Nanobody recognition of the ribosomal silencing factor RsfS

The bacterial ribosomal silencing factor RsfS presents a site where aromatic and aliphatic side chains lie among charged groups and exposed backbone. A binder has to cover the nonpolar surface while compensating the polar groups for the water they lose. Here the binder is a nanobody, and both chains are numbered sequentially, without an antibody numbering scheme. All structures and binding changes are computed from predicted interfaces, not measured.

Target sequence: MMELDRIVELIIEKKGFDIVIIELKGITSIADYFILASGWTTEHLIAIAENIEKEFEPFREDGRGSKWLSLDYVDIIVHLFTKEAREFYDLEGFWIKAPQKKILLEV

Starting nanobody: QVQLQESGGGLVQPGGSLRLSCAASGSVSLINAMGWYRQPPGKQREWVATINYRGKTKYADSVKGRFAISRDNAKNTVYLQMNDLKPEDTAVYYCNALIISYQSWGQGTQVTVSS

This is the structural model for those sequences.
């Protein structure tokens, strides 16, 4: 999907890291994909989210200013976490049976 | 959709204890985490405690060592055991469930800590 690739690029532009795509089509009706990414601080999460929002207006945003910020694009939900929140909520583990792709970055 | 019902609030003396309950119904299999927030009089709602789907817990610094969050999966119910209560703990306590990116809230239960 062109939107998935572009959203990942926008996350990378703002130094988001540990990017994982979870494919949920056929598993749940909530969304077709989750995009997970990490940032260092809650302010960093906001910077990533605002970069995405410049090009894609979400249906819904939750958790601005918190350690878990989400952007809901109906078929795609973007989940931005601080490192500690990423580990605590563990969406990768929650959806372990869904196909997951780690985006590999050259630093 | 998830519906949340809090209970167990009330009036208690300083140093006393109270146990709050939050029963979840509806699409409960999608709940990633549940927790408690509180809104003191004239202040913003603040986070208190969270329990994730694996049973790991986190607490606000102001309640560590005094409050304990726990879960009964068979009843889809989360509890907040509040010990050594202080007047500063006076607030409306809200149960919260995190369903993917969506938060569901209960209507709140009043806790008053006063002589």

In the starting model, the nanobody's CDR1 loop meets target I30, Y89 and W95. CDR2 lies along target F88, D90 and F94, and CDR3 reaches target I30, F34, R60, W68 and Y89. Each trial makes one or more substitutions in the best design so far and is judged against it.

Given L30M, the nanobody is predicted to bind less readily. This CDR1 leucine rests against target I30 and W95, and methionine reaches the same residues. Since the partners are unchanged, the difference may lie in the fit of the branched leucine or the cost of ordering a more flexible chain. Leucine stays.

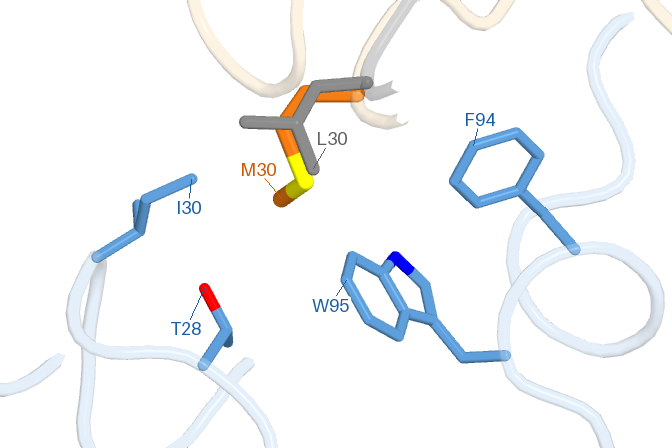
L30M beside target T28, I30, F94 and W95, with the old side chain gray, the new one orange and target residues blue. Throughout, dashed lines are the polar contacts of just the one model drawn; some don't hold up in repeat predictions, and the text doesn't count them.

If we introduce I31L, the model predicts looser binding. Either isomer at this CDR1 position only grazes target F94, and although binder I100 gains contact with that ring, the design does not benefit. The contacts do not explain the loss, and the substitution is dropped.

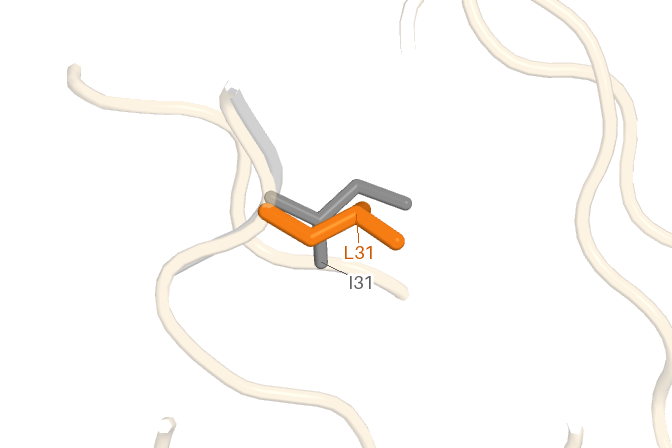
I31L, with no target residue near enough to be drawn.

With L30Y/Y53H introduced, the computed affinity falls. In CDR1, tyrosine keeps the leucine's contacts with target I30 and W95 and adds a hydrogen bond to target T28. In CDR2, the original Y53 lies against target D90 and F94, hydrogen bonding to D90 and to the backbone of F94. Histidine keeps the packing but bonds instead to the backbone of target Y89 and D90. Either substitution could be responsible, and neither is kept.

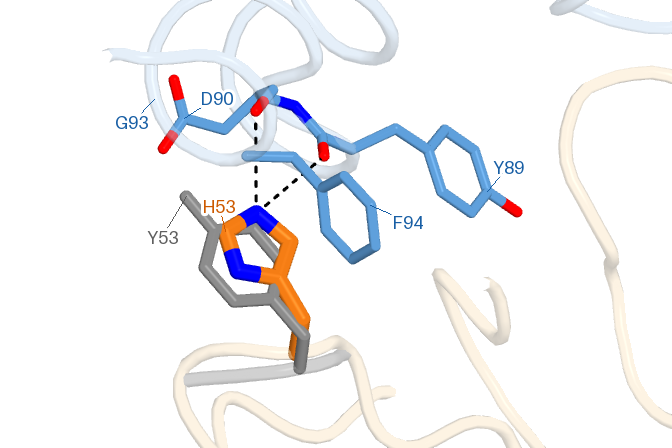
Y53H beside target Y89, D90, G93 and F94.

The predicted effect of L30A/N32Y is strongly unfavorable. Beforehand, binder L30 covers target I30 and W95, and binder N32 hydrogen bonds to the backbone of target Y89. The variant cannot be placed reliably, so its contacts are unknown. Alanine plausibly gives up nonpolar contact while tyrosine crowds a close approach to the backbone, but the effects cannot be separated. Both are discarded.

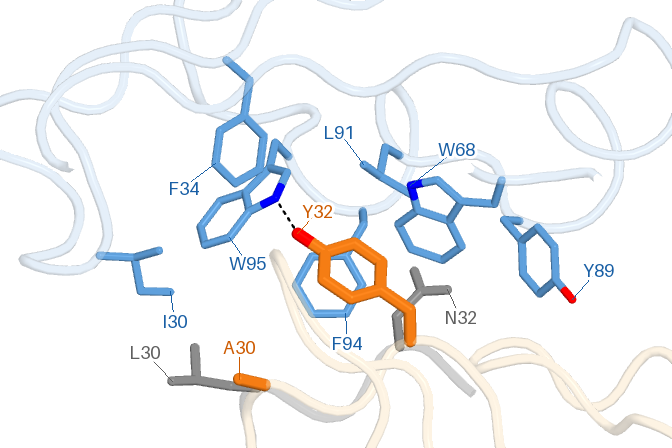
L30A/N32Y among target I30, F34, W68, Y89, L91, F94 and W95.

The model estimates that Y53M greatly diminishes binding, and it finds no dependable arrangement for the complex. Methionine is large and hydrophobic but has neither a flat ring nor a hydroxyl, which suggests that nonpolar bulk alone does not satisfy target D90 and F94. Tyrosine stays.

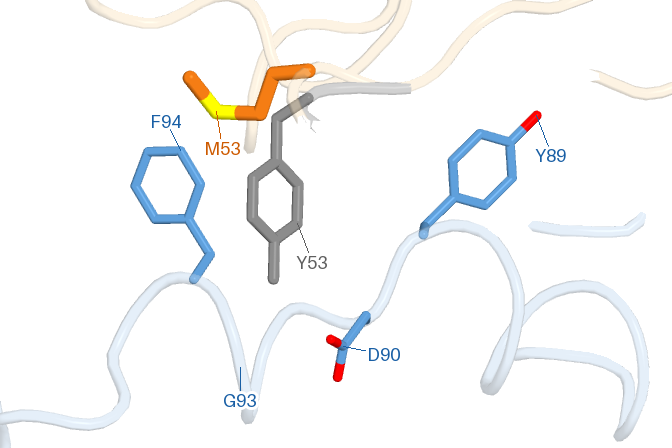
Y53M beside target Y89, D90, G93 and F94.

The L98V variant is predicted to bind about as tightly as the best design so far. In CDR3, leucine touches target W68 and Y89, whereas the shorter valine reaches only W68. Contact with Y89 from this position therefore seems dispensable. With nothing gained, the starting design is retained.

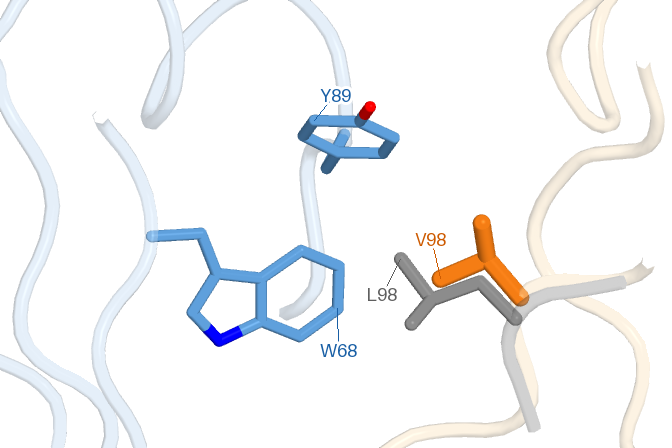
L98V beside target W68 and Y89.

Given Y102R, the nanobody is expected to bind more readily. The CDR3 tyrosine lies against target R60, and arginine does too, bringing like charges together, while binder L98 loses contact with target W68. These changes offer no clear reason for a gain. Guanidinium groups can stack, however, and the nearby target D62 may ease their repulsion. Y102R is carried forward.

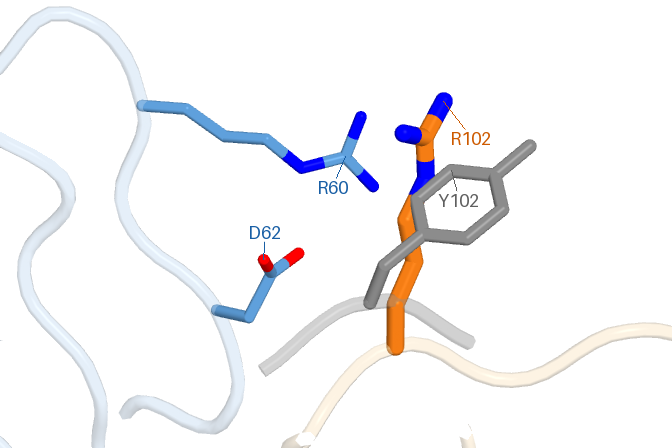
Y102R beside target R60 and D62.

If we introduce Y53L into this new background, predicted binding becomes much looser. Here the tyrosine fits against target D90, G93 and F94, hydrogen bonding to the D90 side chain and the backbone of D90 and F94. The leucine variant has no trustworthy placement and is rejected. Like methionine, leucine has no ring or hydroxyl, which may account for the loss.

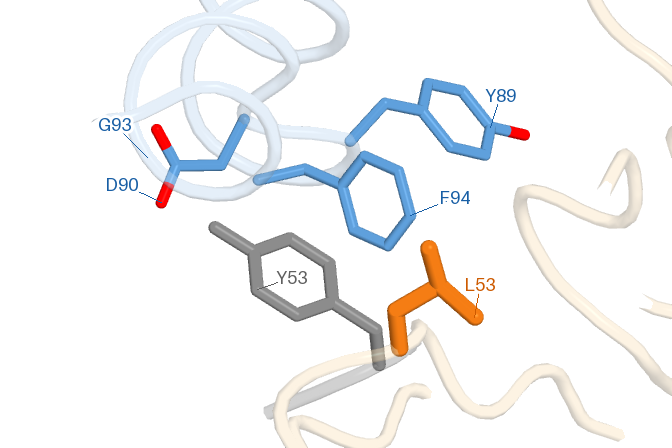
Y53L beside target Y89, D90, G93 and F94.

With Y53S introduced, the computed affinity falls sharply, and the binding geometry becomes uncertain. Serine retains a hydroxyl but holds it close to the main chain. It probably can neither reach the tyrosine's polar partners nor cover target G93 and F94, and it is not kept.

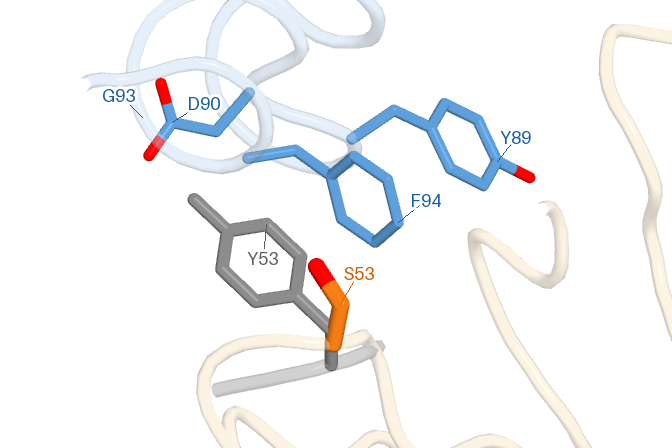
Y53S beside target Y89, D90, G93 and F94.

For N52V, the modelled effect is strongly unfavorable. This CDR2 asparagine rests on target F88 and hydrogen bonds to its backbone. Valine is similar in size but branched and nonpolar, and the variant yields no reliable complex. The amide appears to matter, though a change in loop shape could also contribute. Asparagine stays.

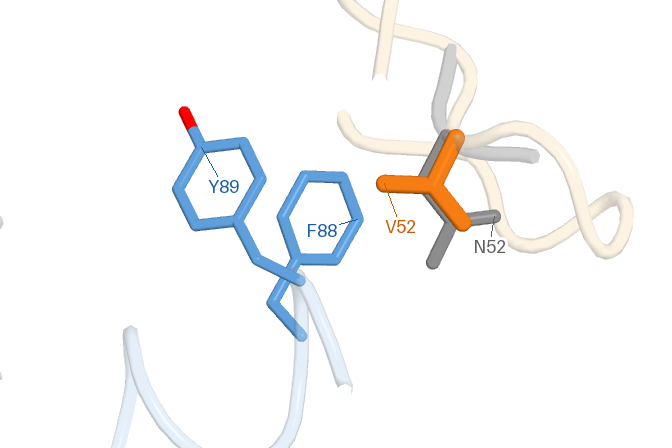
N52V beside target F88 and Y89.

The model estimates that Y53K greatly weakens binding, again leaving the new contacts undefined. Lysine might seem a natural partner for target D90, but binder R54 already forms a salt bridge with that carboxylate in the starting model. A further positive charge apparently cannot replace the ring and its hydrogen bonds, and the substitution is dropped.

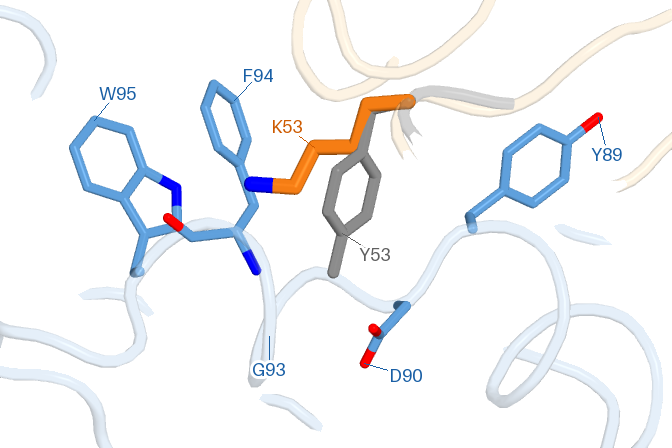
Y53K among target Y89, D90, G93, F94 and W95.

The A33G/Y53E variant is predicted to bind far less tightly than the best design so far, and its orientation is unresolved. Glycine removes the CDR1 methyl group that touches target Y89, while glutamate replaces the tyrosine with a charge that could repel target D90. The other results at binder position 53 suggest that Y53E could suffice for the loss, but neither substitution is tested alone. Neither is kept.

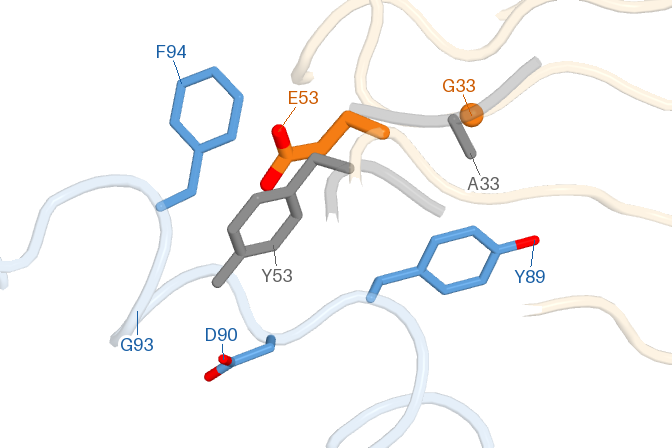
A33G/Y53E with target Y89, D90, G93 and F94.

Given S29R, the nanobody is predicted to bind less readily. Serine and arginine at this CDR1 position both make only glancing contact with target F94, so the added charge finds no partner. The contacts leave the decline unexplained, and serine stays.

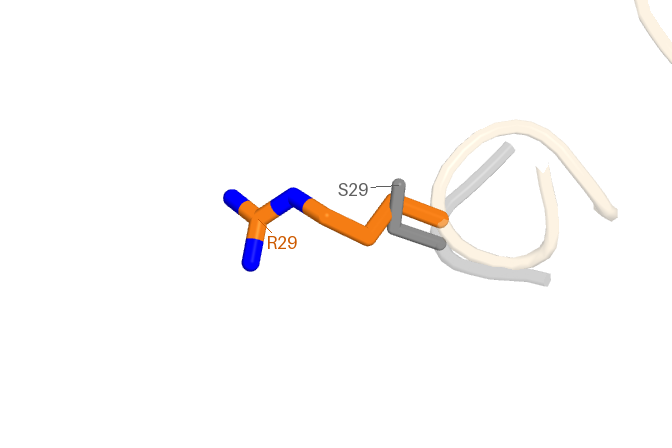
S29R, with no target residue near enough to be drawn.

If we introduce S101G, the model predicts tighter binding. This CDR3 serine sits against target W68 and hydrogen bonds to target S70, whereas glycine merely brushes target D62, W68, S70 and H79. Since direct contact is lost, the benefit may come from backbone freedom or relief of crowding. S101G joins Y102R in the best design so far.

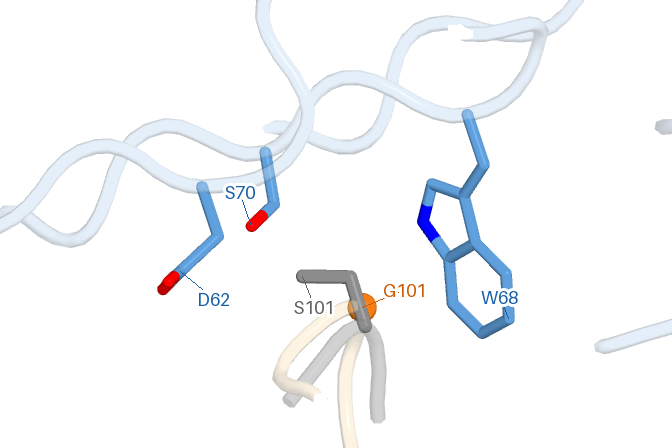
S101G beside target D62, W68 and S70.

With L98M/Q103E introduced, the computed affinity rises. Binder L98 touches only target Y89 in this background, and methionine exchanges that contact for target W68, whose indole ring may suit a flexible, polarizable side chain. Binder position 103, also in CDR3, makes no lasting contact as glutamine or glutamate, though its charge could act indirectly. Neither substitution can be credited alone, and both are carried forward.

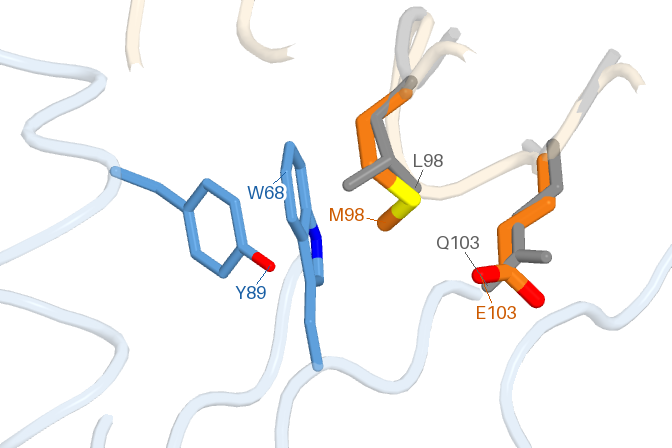
L98M/Q103E with target W68 and Y89.

The predicted effect of R102S is unfavorable. Arginine lies along target R60 and D62, while serine hydrogen bonds to both, and binder N32 gains contact with target F94. Removing a like charge and adding hydrogen bonds is therefore not enough. As arginine also outperforms tyrosine, its advantage may be a long side chain that carries positive charge toward target D62. Arginine stays.

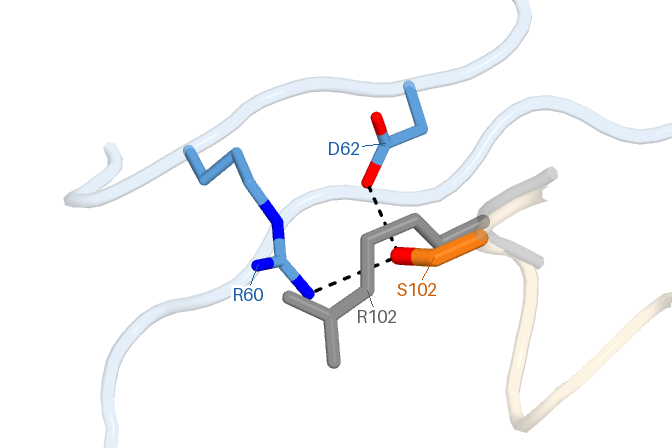
R102S beside target R60 and D62.

The best design overall carries L98M/S101G/Y102R/Q103E, all in CDR3. It is predicted to bind far better than the starting nanobody, and its interface is modelled with confidence.

Final nanobody: QVQLQESGGGLVQPGGSLRLSCAASGSVSLINAMGWYRQPPGKQREWVATINYRGKTKYADSVKGRFAISRDNAKNTVYLQMNDLKPEDTAVYYCNAMIIGRESWGQGTQVTVSS

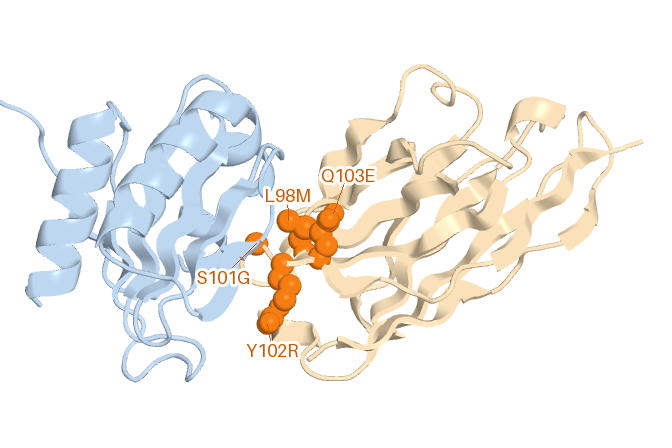
The final complex, with the target pale blue, the binder pale orange and side chains that differ from the start as orange spheres.

The predictions favor a binder that combines packing with hydrogen bonds along target F88 to F94. Binder position 53 is best served by tyrosine, probably for its ring and hydroxyl together, and position 52 by asparagine. Around them, binder N32 bonds to the backbone of target Y89, and binder R54 and K58 form salt bridges with target D90 and E84 respectively, although none of these is tested alone. Nonpolar contact comes from binder L30 on target I30 and W95, and from the untested binder I100 on target I30, F34 and I77.

In CDR3, the predictions favor glycine at 101, arginine at 102, and methionine at 98 together with glutamate at 103. They argue most strongly against nonaromatic residues at binder position 53, valine at 52 and the L30A/N32Y pair, and they also disfavor the CDR1 substitutions S29R, L30M and I31L.